# Fitting an antibody to a winged helix domain

A surface that mixes nonpolar side chains with charges of both signs poses a double problem: a binder must cover the nonpolar groups while supplying partners for any charges it shields from water. The site on this target, a winged helix DNA-binding domain-containing protein from Sphingomonas, placed leucine, methionine and tryptophan among arginines and carboxylates.

Target sequence: MTNIRILTAWAHALAYITRETPVRLSVAQLAVFALAALGDRMGTPVTFTQLHDALDGAPGGAIHTTYGVFFEERRGVRNLGWLRQERSVDDLRIKWLRLTPKGAEVLDAVLRHLETGEQD

Starting antibody Fv: VH: EVQLVESGGGLVQPGGSLRLSCVASGFTIRFYLINWVRQAPGKGLEWLSYILGLLNIEYYADSVKGRFTISRDNAKNSMYLQMNSLRAEDTAVYYCVRSNLFLIPLFGDNEEESWGQGTLVTVSS VL: DIVMTQSPLSLPVTPGEPASISCRSSQSLDDKNGNYLDWYLQKPGQSPQLLIYLASNRASGVPDRFSGSGSGTDFTLKISRVEAEDVGVYYCMQFKPHRTFGQGTRLEIK

All structures and binding outcomes came from computation, and none was measured. Numbering is sequential along each chain. Binder residues are marked heavy or light, and unmarked residues belong to the target. Each trial was built on the current lead, initially the starting design.

## Trial 1

The predicted verdict on heavy I104L with light R99K was greatly reduced binding. Heavy Ile104 had rested against the target's Leu38 and Arg41, while light Arg99 had hydrogen-bonded to the Met42 backbone. Although both mutations were conservative, the variant could not be placed reliably. Isoleucine's branching or arginine's reach may have mattered, but the trial did not separate them. Neither mutation was kept.

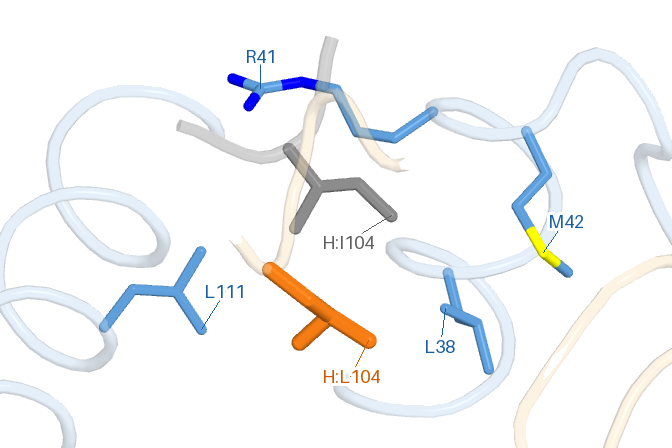
Heavy I104L overlaid on the earlier pose near Leu38, Arg41 and Met42, with the old side chain gray, the new one orange and target residues blue. In every panel, a dashed line is a polar contact in that particular model; the description keeps to bonds found in a majority of the models.

## Trial 2

Computed against the current lead, heavy Y50A/P105W with light P97L was negative for binding. Heavy Ala50 lost the tyrosine's contact with Thr44, and heavy Trp105 only grazed Glu115. Light Leu97 retained contact with Pro45 and reached Trp96, but light Asp31 lost its salt bridge to Arg84. The added packing apparently failed to offset the losses, and the starting design stood.

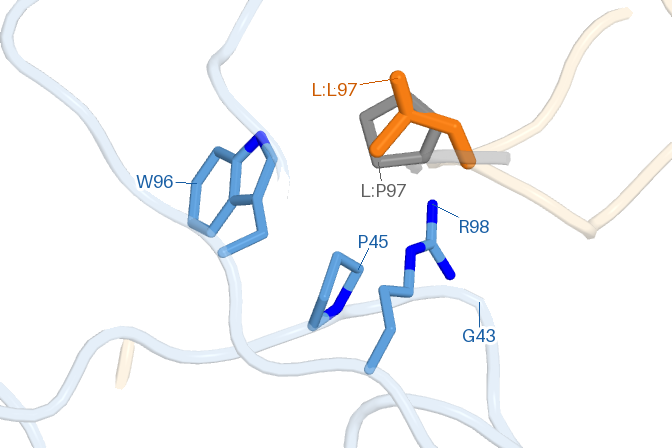
Light P97L beside the target's Pro45, Trp96 and Arg98.

## Trial 3

For the variant combining heavy D109R with light Y36R, the predicted strength of binding grew. Light Tyr36 had hydrogen-bonded to Asp40. Its replacement formed a salt bridge with that carboxylate and a hydrogen bond to the same residue's backbone, despite approaching the positive Arg98. Heavy position 109 made no stable contact in either form, so the new charge pair was the likelier cause. Both mutations entered the current lead.

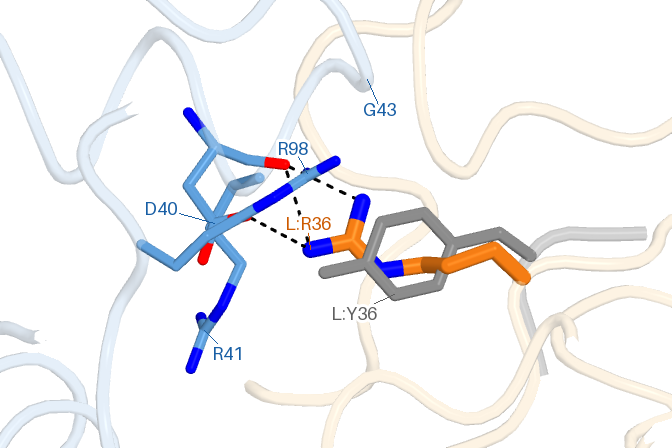
Light Y36R with the target's Asp40, Arg41 and Arg98.

## Trial 4

The modelled verdict on heavy I104L with light N33F/R99N was much weaker binding. The original residues had supplied packing on Arg41 (heavy Ile104) and hydrogen bonds to the backbones of Leu99 (light Asn33) and Met42 (light Arg99). Phenylalanine's side chain cannot make such a bond, and asparagine is far shorter than arginine. With no dependable pose, these explanations remained conjecture, and the variant was dropped.

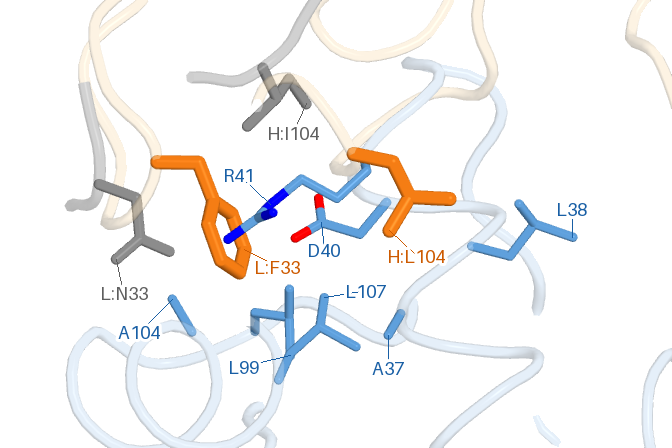
Light N33F and heavy I104L overlaid on the earlier pose near the target's Leu38, Arg41 and Leu99.

## Trial 5

Compared with the current lead, light N33I/R99Y was computed to be strongly negative for binding and was discarded. It replaced the side chains bonded to the Leu99 and Met42 backbones, and again no trustworthy pose emerged. Because heavy Ile104 was intact this time, suspicion fell on the loss of light Arg99, shared with trials 1 and 4 but not tested alone.

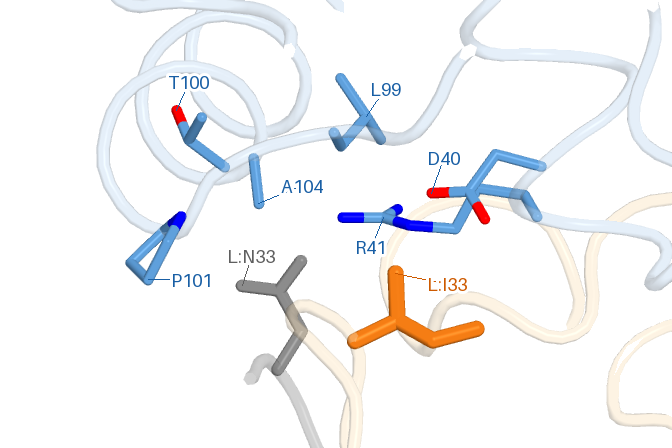
Light N33I superimposed on the earlier pose beside the target's Arg41, Leu99 and Ala104.

## Trial 6

For the heavy L33I/L106I variant, the expected strength of binding shrank. Heavy Ile33 still lay against Met42 and Thr44, while heavy Ile106 kept contact with Leu111 and added Leu114. Elsewhere, heavy Leu55 left Leu51 and light Asp31 lost a backbone hydrogen bond to Arg84. The contacts at the mutated positions did not explain the decline, and the current lead stayed.

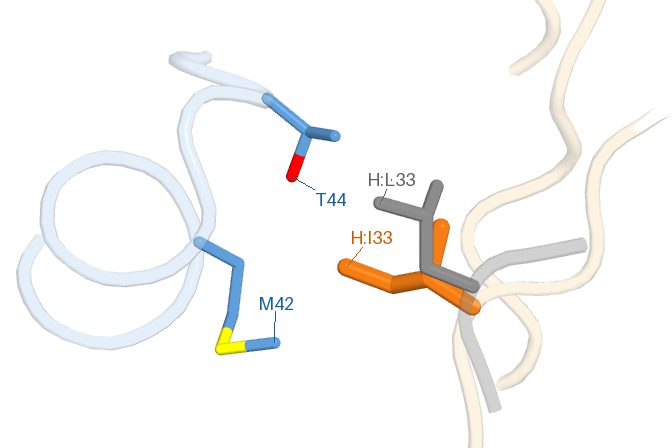
Heavy L33I with the target's Met42 and Thr44.

## Trial 7

The predicted verdict on heavy L52F/P105K with light P97T was improved binding. Heavy Leu52, in CDR-H2, had only skimmed the surface, whereas the larger phenylalanine settled against the nonpolar Leu38 and Met42. Light Thr97 exchanged proline's packing on Pro45 for a hydrogen bond to Arg98, and heavy Lys105 brushed Leu111 and Glu115. The ring and the hydroxyl were both plausible contributors, and all three mutations were carried forward.

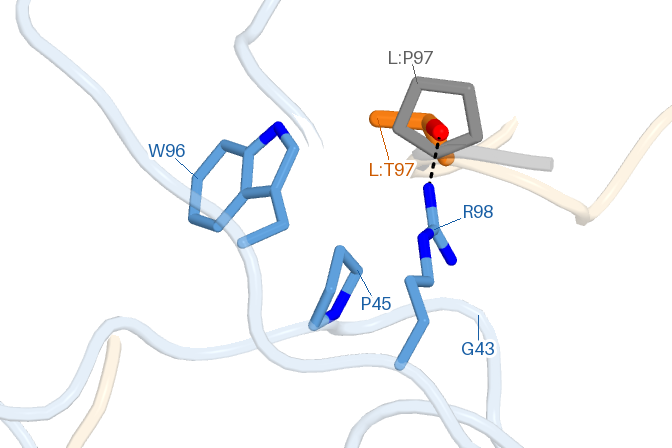
Light P97T among the target's Pro45, Trp96 and Arg98.

## Trial 8

Set against the current lead, heavy Y50N/L55N/F107Y came out negative for predicted binding. Heavy Leu55 had covered Leu35, Leu38 and Val46, a nonpolar patch that asparagine hardly engaged. Heavy Asn50 kept little of the tyrosine's contact with Thr44, and heavy Tyr107 lost the phenylalanine's contact with Leu114. Diminished packing was the probable cost, and none of the mutations was retained.

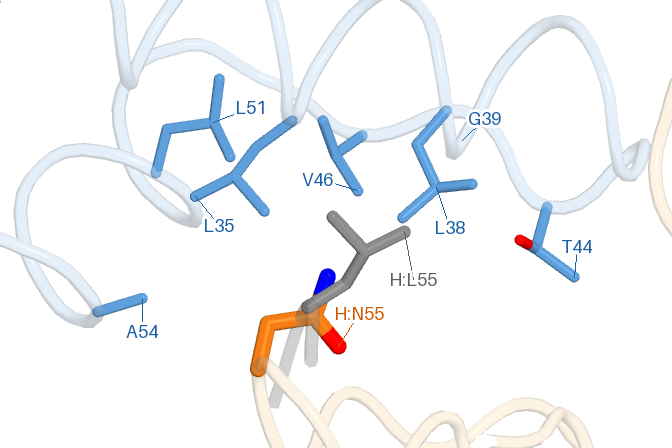
Heavy L55N near the target's Leu35, Leu38, Val46 and Ala54.

## Trial 9

For heavy R109E with light K32Y, the modelled strength of binding persisted at about the same level. Light Tyr32 added Thr100 to the lysine's contact with Pro101, while heavy Leu54 and heavy Leu55 slipped off Leu38. Heavy position 109 still lacked a steady partner, suggesting that its charge mattered little, although opposing effects could have cancelled. The current lead was unchanged.

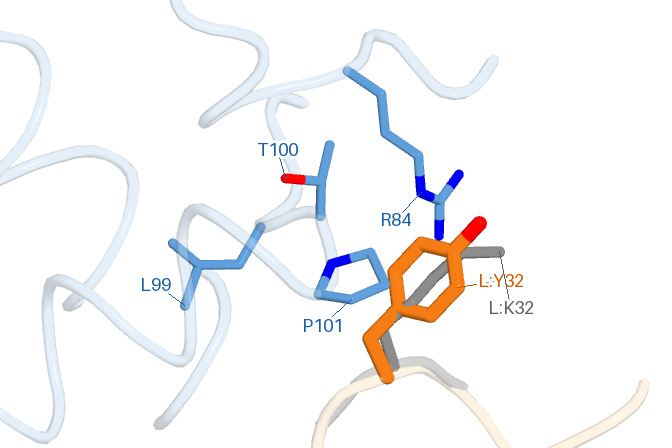
Light K32Y beside the target's Thr100 and Pro101.

## Trial 10

The computed verdict on heavy F52K/L106N with light N33A was sharply reduced binding. Heavy Lys52 gave up the ring's packing on Leu38 and Met42, hydrogen-bonding to Thr44 instead, and the pose shifted. Heavy Asn106 grazed Glu115, and light Ala33 leaned on Arg41. The new polar bonds seemed a poor substitute for hydrophobic cover, and the variant was set aside.

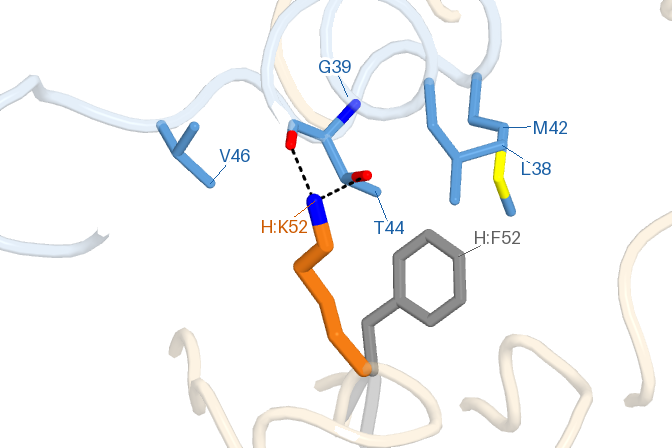
Heavy F52K with the target's Leu38, Met42, Thr44 and Val46.

## Trial 11

For the light D31L/K32T variant, the predicted strength of binding rose. Light Asp31, in CDR-L1, had sat near the similarly charged Asp40. Leucine removed that pairing and lay against Arg98. Light Thr32 extended the lysine's contact with Pro101 to Thr100 and Ala104, while light Asn33 gained a hydrogen bond to Asp108 and light Lys96 a salt bridge to Glu86. Reduced repulsion and closer fit may both have helped, and both mutations joined the current lead.

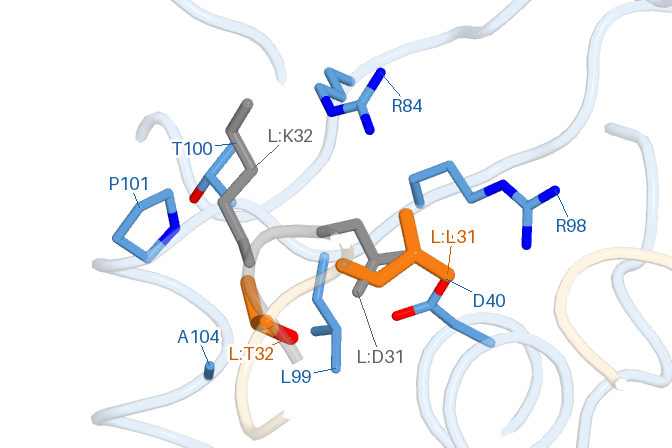
Light D31L/K32T near the target's Asp40, Arg98, Thr100, Pro101 and Ala104.

## Trial 12

Computed against the current lead, light Q27F/F95D/H98T was unfavorable for binding and was not adopted. Light Thr98 preserved the main-chain hydrogen bond with Gly43 but lost histidine's packing on Trp96. Light Asp95 placed a charge by Met42 and Gly43 without a salt bridge, possibly at a desolvation cost. Firmer contact between light Phe27 and Val89 evidently did not compensate.

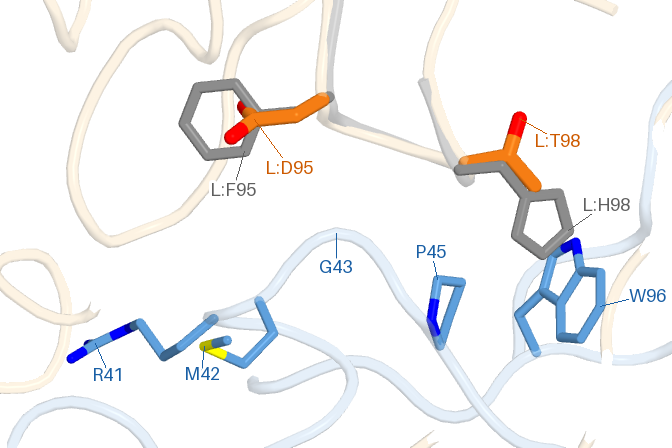
Light F95D/H98T with the target's Met42, Gly43 and Trp96.

## Trial 13

The predicted verdict on heavy Y50R with light F95L/T97I was reduced binding. Heavy Arg50 still met Thr44, and light position 95 remained in marginal contact. Light Ile97 stayed against Trp96 but, lacking a hydroxyl, lost the hydrogen bond to Arg98. Light Asn33 also lost its bond to Asp108. These polar losses offered a reasonable explanation, and the current lead held.

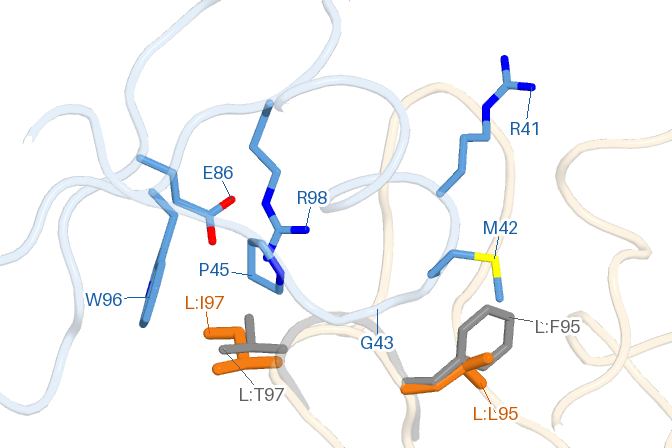
Light F95L/T97I near the target's Gly43, Trp96 and Arg98.

## Trial 14

Relative to the current lead, heavy L103I with light F95V/T97Q was negative for modelled binding. Heavy Ile103 still touched Arg41 but lost the backbone hydrogen bond to it, and light Val95 only brushed Gly43. Light Gln97 bonded to Trp96 instead of Arg98, while light Asn33 lost its bonds to Arg41 and Asp108. The placement of polar groups probably mattered, and the variant was discarded.

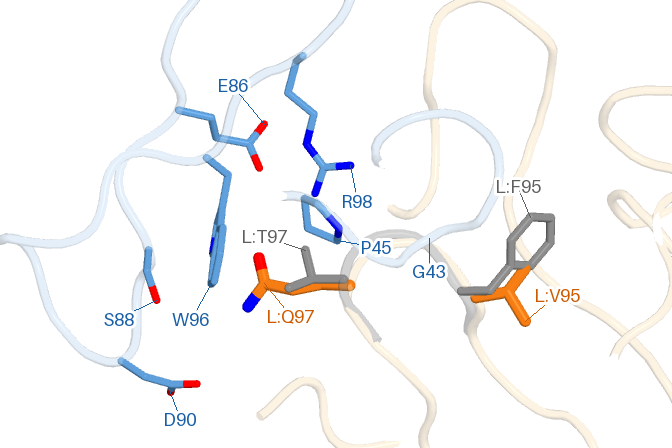
Light F95V/T97Q beside the target's Gly43, Trp96 and Arg98.

## Trial 15

For the heavy L55Q/G108S variant, the predicted strength of binding fell steeply. Heavy Leu55 had rested on Leu35 and Ala54, whereas glutamine met Pro59 in a different pose. Heavy position 108 had no stable contact before or after. A polar amide may have suited the nonpolar patch poorly, though replacing glycine could also have altered CDR-H3. Neither mutation was kept.

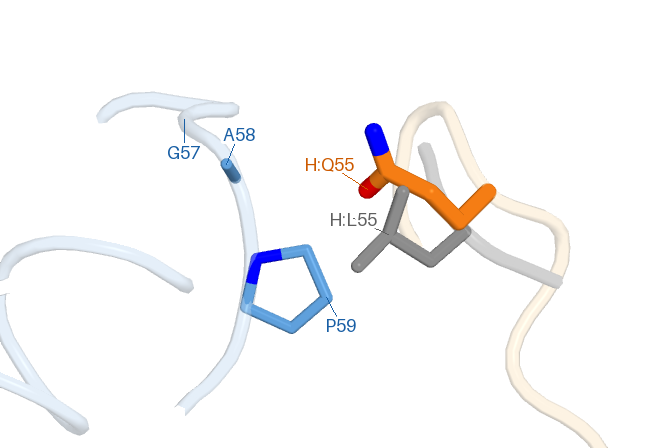
Heavy L55Q, with the old binder overlaid on the new pose, near the target's Gly57, Ala58 and Pro59.

## The final design and the target's preferences

The best design was the lead from trial 11, carrying heavy L52F/P105K/D109R and light D31L/K32T/Y36R/P97T. It was predicted to bind far better than the starting antibody, with a confidently modelled interface.

Final sequence: VH: EVQLVESGGGLVQPGGSLRLSCVASGFTIRFYLINWVRQAPGKGLEWLSYIFGLLNIEYYADSVKGRFTISRDNAKNSMYLQMNSLRAEDTAVYYCVRSNLFLIKLFGRNEEESWGQGTLVTVSS VL: DIVMTQSPLSLPVTPGEPASISCRSSQSLDLTNGNRLDWYLQKPGQSPQLLIYLASNRASGVPDRFSGSGSGTDFTLKISRVEAEDVGVYYCMQFKTHRTFGQGTRLEIK

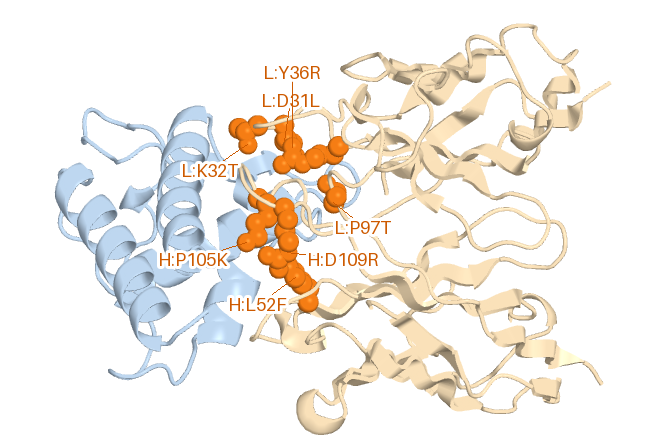
The final complex, with the target pale blue, the binder pale orange and side chains that differ from the start as orange spheres.

Because mutations came in groups, preferences at single positions remained inferences. On the heavy chain, the predictions favored hydrophobic cover: an aromatic ring at heavy 52 over Leu38 and Met42, leucine at heavy 55 against Leu35 and Ala54, heavy Tyr50 on Thr44, and heavy Leu103 and heavy Ile104 around Arg41.

On the light chain, they favored matched polar partners: light Arg36 for Asp40, light Thr97 for Arg98, light Lys96 for Glu86, light Asn33 for Arg41 and Asp108, and light Arg99 for the Met42 backbone. Uncharged light Leu31, compact light Thr32 and the ring of light His98 supplied the surrounding packing.

The predictions disfavored an acid near Asp40, lysine at heavy 52 and polar amides at heavy 55. They argued most strongly for preserving light Arg99, since every variant that replaced it lost a reliable pose.